Target, the flagellar protein FliT: MNVIENLDKVTTHLLALLDGPLPAEESRDAFLEEIDKALQIRDSLLQRLAPPFSETEMSLGKKVALASQQVTPKLEGFHKQLKQEWAHVQQSKKTAKAYGQAYSSPTADGMYYDKRN

Starting binder, a 74-residue minibinder: MTEAEKLLEEVKKYRRLVRYKNARGGKDSEELEIRIELMKQYAYNKFLLILFNAESEEEMESFHKKFMELKKAQ

Backbone model:
Amino acid sequence: MNVIENLDKVTTHLLALLDGPLPAEESRDAFLEEIDKALQIRDSLLQRLAPPFSETEMSLGKKVALASQQVTPKLEGFHKQLKQEWAHVQQSKKTAKAYGQAYSSPTADGMYYDKRN
Amino acid sequence: MTEAEKLLEEVKKYRRLVRYKNARGGKDSEELEIRIELMKQYAYNKFLLILFNAESEEEMESFHKKFMELKKAQ
Repeated sequence: MNVIENLDKVTTHLLALLDGPLPAEESRDAFLEEIDKALQIRDSLLQRLAPPFSETEMSLGKKVALASQQVTPKLEGFHKQLKQEWAHVQQSKKTAKAYGQAYSSPTADGMYYDKRN
Repeated sequence: MTEAEKLLEEVKKYRRLVRYKNARGGKDSEELEIRIELMKQYAYNKFLLILFNAESEEEMESFHKKFMELKKAQ
């Protein structure tokens, strides 16, 4: 499966996660980790994406680009909902560690944050 | 300013904010981390739109190269 096909799948998956209901408290960490994984996979695919593209790849790429315009507003809405509903739970030591590994430590996970180079 | 030029300026803002966060040793608030992620996603989404709507292969390749160079630089 090529980069654009994988990008279509992960973007569709991410949007579905962001559109869905927030899970019960016991499942919150796993759900947040799934969001983080989808974002990481999407980032990795975007770094590998490079022209030239075939006609089929151009067509799929345009579809993915349009779908992707929804990611930022949905992700922003998701974070606002988290702040309202889970703020104190997310401040737990384990939850903070999970976010720290995914968001703030590019050099601690060199393979993952090669995206920054 | 073109849409591509506007996006490249947003990438520079994103890079400066990441550099600021890294210089502080990861002590930044969760709100800063969320802001950085939203800026990254905005840049990626516009990158895709501009890339796949480029008027020529030469324009597409030039824009792709510029975007990737700016994204990699710290």

The site spanned a polar patch on FliT (Arg42, Asp43, Gln47, Ser68, Thr72), a largely nonpolar pocket around Phe53 and Met58, and a loop bearing Pro51 and Pro52. The binder covered it with its second and third helices. All structures and binding effects here were computed, not measured, and may be mistaken.

Round 1 paired p.Tyr42Asp with p.His64Leu. Binder Tyr42 had hydrogen-bonded through its backbone to target Thr72, while His64 bonded to the backbone of target Leu49 and lay against Ala50 and Pro51. With both engineered in, FliT was predicted to find the binder an essentially unchanged partner. Asp42 kept the backbone bond, which needs no particular side chain, and Leu64 kept only target Pro51. Neither was carried forward.

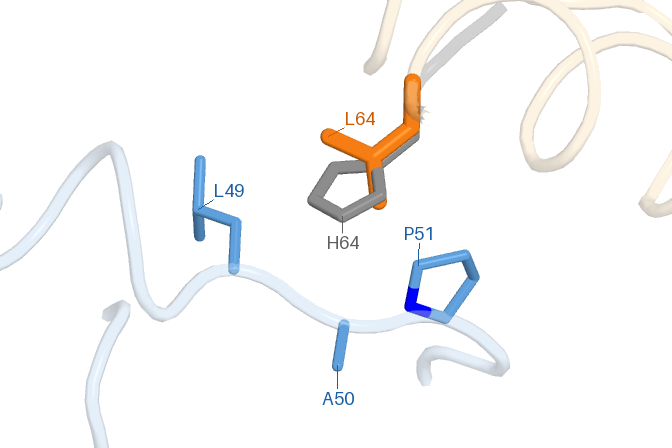
Binder p.His64Leu, old side chain gray and new orange, with target Leu49, Ala50 and Pro51 in blue. These views use one predicted model apiece and draw its polar contacts as dashes; the description keeps to bonds found in a majority of the models.

Round 2 combined p.Leu49Ile, p.Phe52Pro and p.Met60Trp. Binder Leu49 had only grazed FliT, Phe52 filled the pocket of target Ile4, Leu49, Phe53, Met58, Gly61 and Lys62, and Met60 met target Pro51, Phe53 and Met58. The variant was predicted to lose much of its affinity and was dropped. No reliable pose emerged. Proline probably both emptied the pocket and disturbed helix 2, though its effect was not isolated.

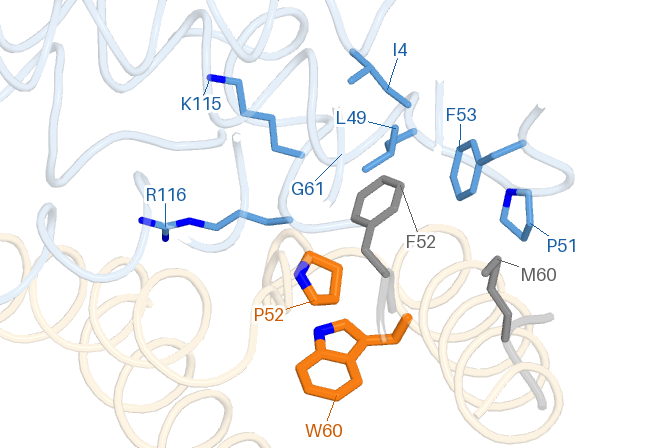
Binder p.Phe52Pro and p.Met60Trp, overlaid on the earlier pose near target Ile4, Leu49, Pro51 and Phe53.

Round 3 tried p.Lys71Phe and p.Lys72Asn in helix 3. Binder Lys71 had formed a salt bridge with target Asp43, and Lys72 had no stable partner. The pair was flagged as probably looser than the current lead and set aside. Neither new residue held a contact, and the binder sat differently, perhaps because that pose had relied on the salt bridge.

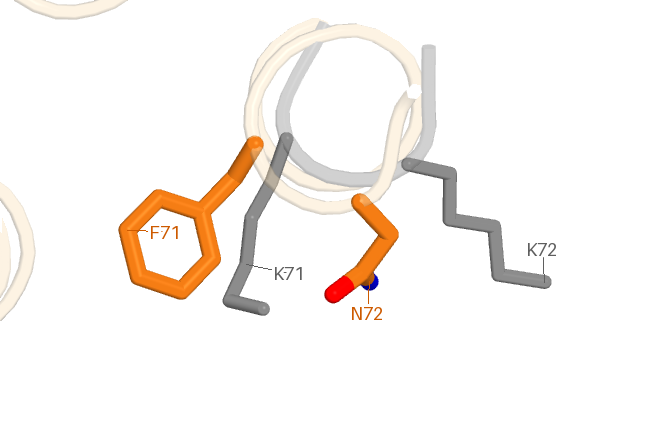
Binder p.Lys71Phe and p.Lys72Asn, with the two designs superimposed.

Round 4 joined p.Asn45Asp to p.Lys72Asn. Binder Asn45, in helix 2, had hydrogen-bonded to target Arg42, Ser68, Gln69 and Thr72, while Lys72 was free. So altered, the binder was predicted to be a far tighter partner, and it became the current lead. In a shifted pose, Asp45 formed a salt bridge with target Arg42 and bonded to both backbone and side chain of Thr72. Binder Asn72 reached target Gln47, and binder Lys71 lost its salt bridge. A carboxylate plausibly suited the arginine, but the gain belonged to the pair.

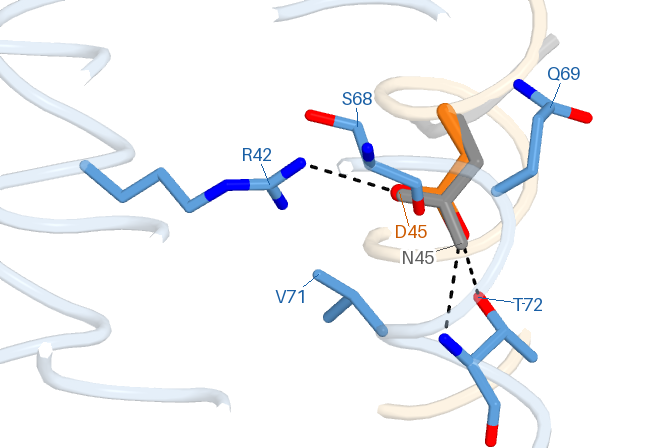
Binder p.Asn45Asp among target Arg42, Ser68, Gln69 and Thr72.

Round 5 made p.Glu33Leu and p.Ile34Gln early in helix 2, where Glu33 had brushed target Tyr113 and Ile34 rested on target His79. The variant was expected to keep about the affinity of the current lead, which stayed. Gln34 still rested on that histidine and Leu33 found no partner, suggesting that this edge was undemanding.

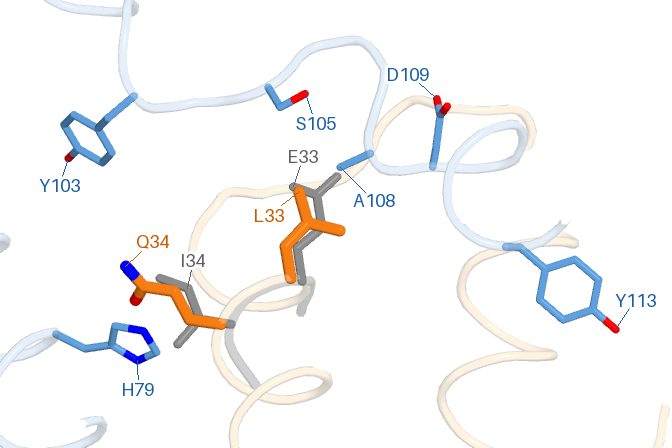
Binder p.Glu33Leu and p.Ile34Gln near target His79 and Tyr113.

Round 6 brought p.Leu8Phe, p.Lys13Ala and p.Glu61Lys. The two helix 1 residues had no lasting contact with FliT, and binder Glu61 touched target Pro51. The set was flagged as probably tighter and became the current lead. Lys61 lay across target Pro51 and Pro52, while Phe8 and Ala13 stayed off the interface. Lysine's long aliphatic stem can cover proline rings, but an indirect effect from helix 1 was also possible.

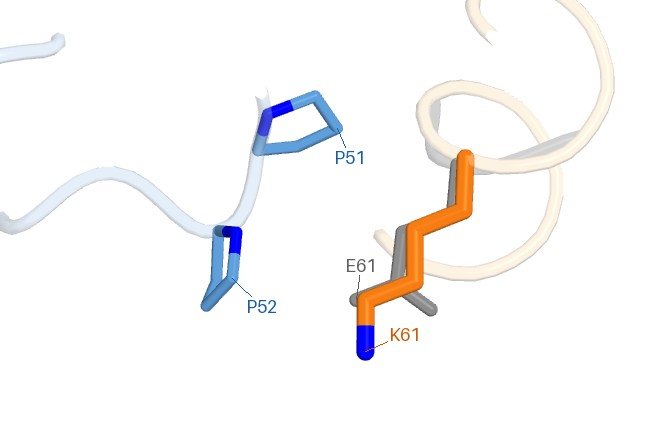
Binder p.Glu61Lys beside target Pro51 and Pro52.

Round 7 applied p.Phe52Gln to the binder's pocket residue and p.Lys61Met to the one covering the two target prolines. FliT was predicted to find this a far looser partner, and it was discarded. The pose shifted, leaving Gln52 against target Leu82 and Met61 without a partner. A polar amide was probably a poor replacement for a ring buried among nonpolar side chains.

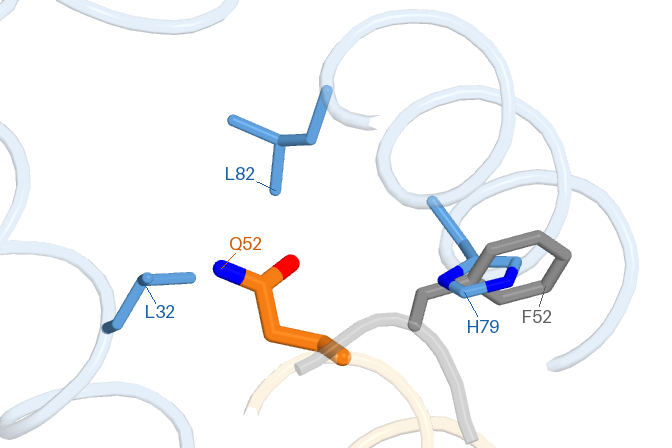
Binder p.Phe52Gln, designs superimposed, with target Leu32, His79 and Leu82.

Round 8 tested p.Phe52Leu with p.Lys71Thr. Binder Phe52 had occupied the pocket, and Lys71 by then hydrogen-bonded to target Gln47. Modelled affinity stayed about level, so the current lead stood. Leu52 retained target Phe53, Met58, Gly61 and Lys62 but missed Ile4 and Leu49, and Thr71 scarcely reached target Gln47. Leucine apparently filled enough of the pocket in this setting.

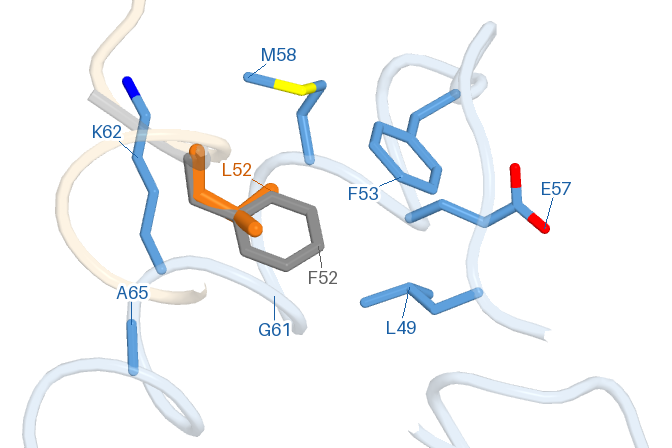
Binder p.Phe52Leu with target Leu49, Phe53, Met58, Gly61 and Lys62.

Round 9 coupled p.Asp28Ile, at a binder loop position with no regular target contact, to p.Lys71Phe, which replaced the lysine bonded to target Gln47. The pair was flagged as probably tighter and became the current lead. Ile28 stayed off the interface and Phe71 only skimmed that glutamine. Binder Tyr44 gained a hydrogen bond to target Gln47, but some packing was lost elsewhere, so the contacts did not explain the gain. Unlike in round 3, Lys71 had no salt bridge to lose.

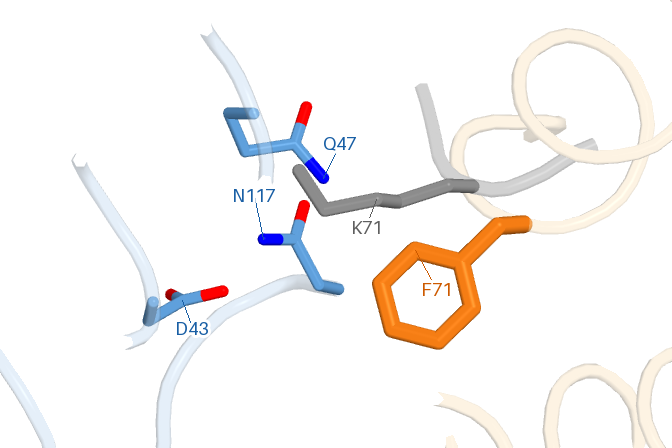
Binder p.Lys71Phe near target Asp43, Gln47 and Asn117.

Round 10 comprised p.Glu55Pro, p.Lys61Glu and p.Ser62Ala. Of these binder residues only Lys61 had engaged FliT, at Pro51 and Pro52. With all three built in, the binder was predicted to be much the same partner, and none was kept. Glu61 touched target Pro51 alone, which argued against crediting round 6 to the lysine by itself.

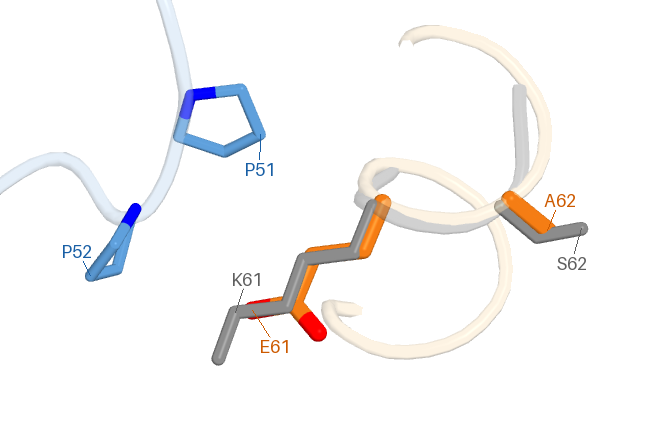
Binder p.Lys61Glu and p.Ser62Ala beside target Pro51 and Pro52.

Round 11 introduced p.Phe52Val at the pocket and p.Glu57Tyr at a binder residue that had grazed target Pro52. The variant was predicted to lose affinity heavily and was dropped. In a different pose, Val52 met target Leu32, Phe78, His79 and Leu82, and Tyr57 brushed target Trp86. Short, branched valine probably could not fill the original pocket, and it is also less suited to a helix.

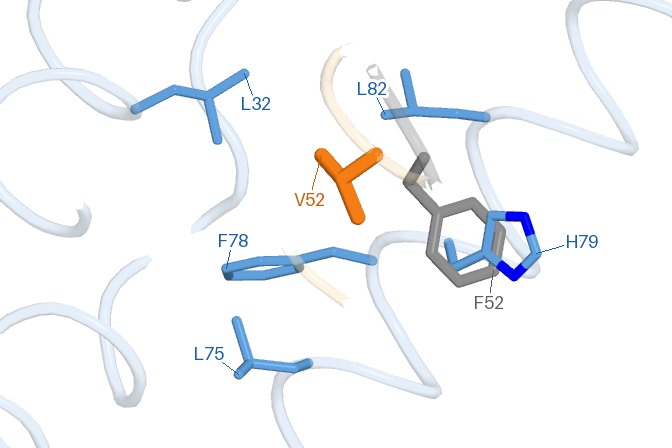
Binder p.Phe52Val, designs superimposed, with target Leu32, Phe78, His79 and Leu82.

Round 12 made p.Met60Trp and p.Asn72Thr. Binder Met60 had nestled against target Pro51, Phe53 and Met58, and Asn72 bonded to target Gln47. The pair was flagged as probably looser than the current lead and left behind. Trp60 exchanged target Met58 for Pro52, and neither Thr72 nor binder Tyr44 bonded to target Gln47. Either the bulky indole or the missing hydrogen bonds could have been responsible.

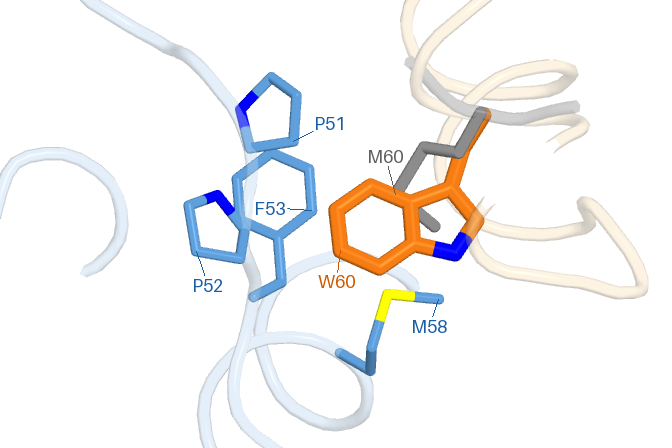
Binder p.Met60Trp with target Pro51, Pro52, Phe53 and Met58.

Round 13 tried p.Leu70Ile and p.Phe71Ile. Binder Leu70 had no persistent contact, and Phe71 lay just within reach of target Gln47. FliT was expected to find this an equivalent partner, so the current lead remained. The isoleucines were similarly peripheral, suggesting that position 71 did not need an aromatic ring.

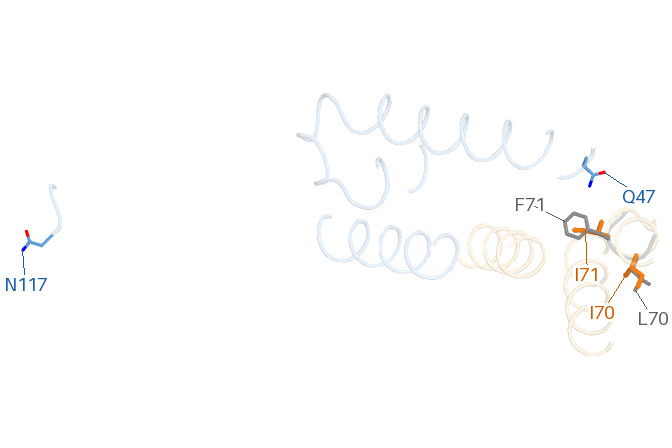
Binder p.Leu70Ile and p.Phe71Ile near target Gln47 and Asn117.

Round 14 combined p.Tyr14Ser, off the interface in helix 1, with p.Phe52Leu in the pocket. The variant was computed to lose affinity and was not adopted. Leu52 again missed target Ile4 and Leu49, and the backbones of binder Gln41 and Asp45 lost their bonds to target Thr72 and Gln69. Since round 8 had tolerated leucine, the cost may have come from Ser14 weakening the binder's fold, or from the changed background.

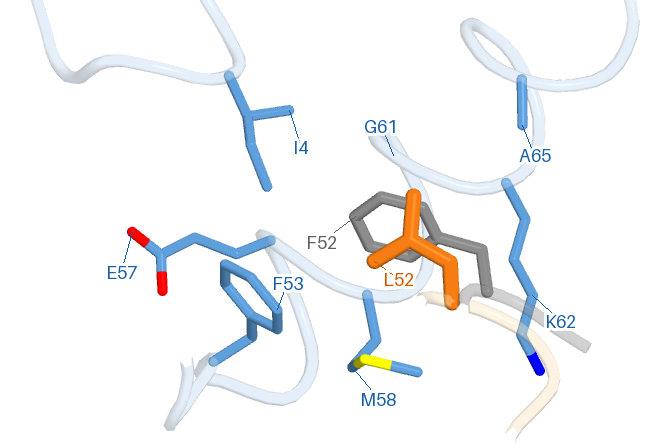
Binder p.Phe52Leu with target Ile4, Phe53, Met58, Gly61 and Lys62.

Round 15 paired p.Glu30Asn with p.Asn72Tyr. Binder Glu30 had no settled partner, while Asn72 bonded to target Gln47. The pair was flagged as probably indistinguishable from the current lead and was not retained. Asn30 stayed free, and Tyr72 leaned on target Gln47 and bonded to its backbone, perhaps making up for the asparagine's bond.

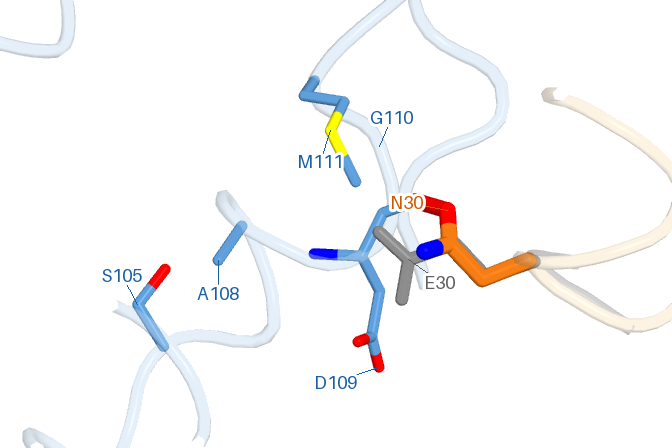
Binder p.Glu30Asn near target Ser105, Ala108 and Asp109.

Round 16 brought p.Val18Ile, p.Asp45Asn and p.His64Arg. Binder Val18 lay off the interface, Asp45 paired with target Arg42, and His64 held the target loop at Leu49 to Pro51. The result was predicted to be about as tight a partner, leaving the current lead in place. Asn45 hydrogen-bonded to target Arg42 and Thr72, and Arg64 to the backbones of target Gln47 and Leu49. Either the salt bridge mattered less than round 4 suggested, or the accompanying substitutions offset its loss.

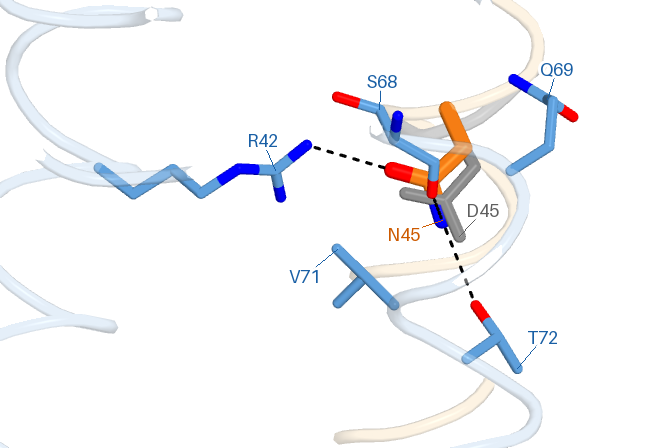
Binder p.Asp45Asn among target Arg42, Ser68, Gln69 and Thr72.

Round 17 combined p.Gln41Leu, p.Asp45Leu and p.His64Asn. Binder Gln41 and Asp45 had both engaged target Arg42 and Thr72, and His64 bonded to the backbone of target Leu49. The variant was predicted to lose affinity and was set aside. Asn64 preserved that backbone bond, but Leu41 merely touched target Leu75, and Leu45 target Ser68 and Gln69. Depriving the arginine and threonine of their polar partners was the likely cost.

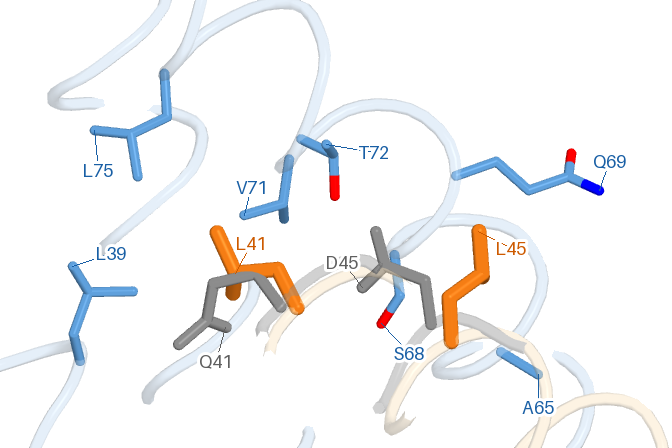
Binder p.Gln41Leu and p.Asp45Leu with target Leu39, Ser68, Gln69, Thr72 and Leu75.

The best design overall came from round 9 and was predicted to bind far more tightly than the start, with a confidently modelled interface. It carried p.Leu8Phe, p.Lys13Ala, p.Asp28Ile, p.Asn45Asp, p.Glu61Lys, p.Lys71Phe and p.Lys72Asn.

Final binder: MTEAEKLFEEVKAYRRLVRYKNARGGKISEELEIRIELMKQYAYDKFLLILFNAESEEEMKSFHKKFMELFNAQ

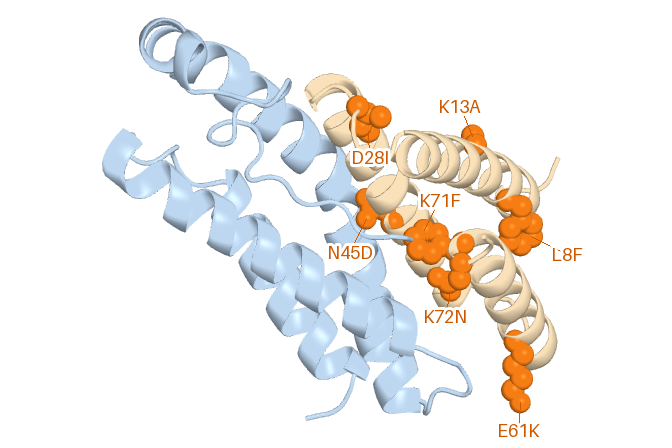
The whole final complex, with FliT pale blue, the binder pale orange and the side chains that differ from the start as orange spheres.

The predictions favored a binder that held FliT at two places along helix 2. One was a large hydrophobic residue at binder position 52, preferably phenylalanine, in the pocket around target Phe53 and Met58. Leucine there was tolerated in only one of two settings. The other was a polar pair, binder Gln41 and Asp45, facing target Arg42 and Thr72, with asparagine at 45 acceptable in one combination. Between them, binder Tyr44, Phe47 and Leu48 covered target Leu46, though they were never varied.

On helix 3, the models favored methionine at 60 and a side chain at 72 able to hydrogen-bond to target Gln47, while binder positions 61, 64 and 71 accepted several chemistries. Because substitutions always came in groups, each preference remained an inference. The predictions argued against tryptophan at 60 together with threonine at 72, against leucines at 41 and 45, and most strongly against proline, glutamine or valine at 52.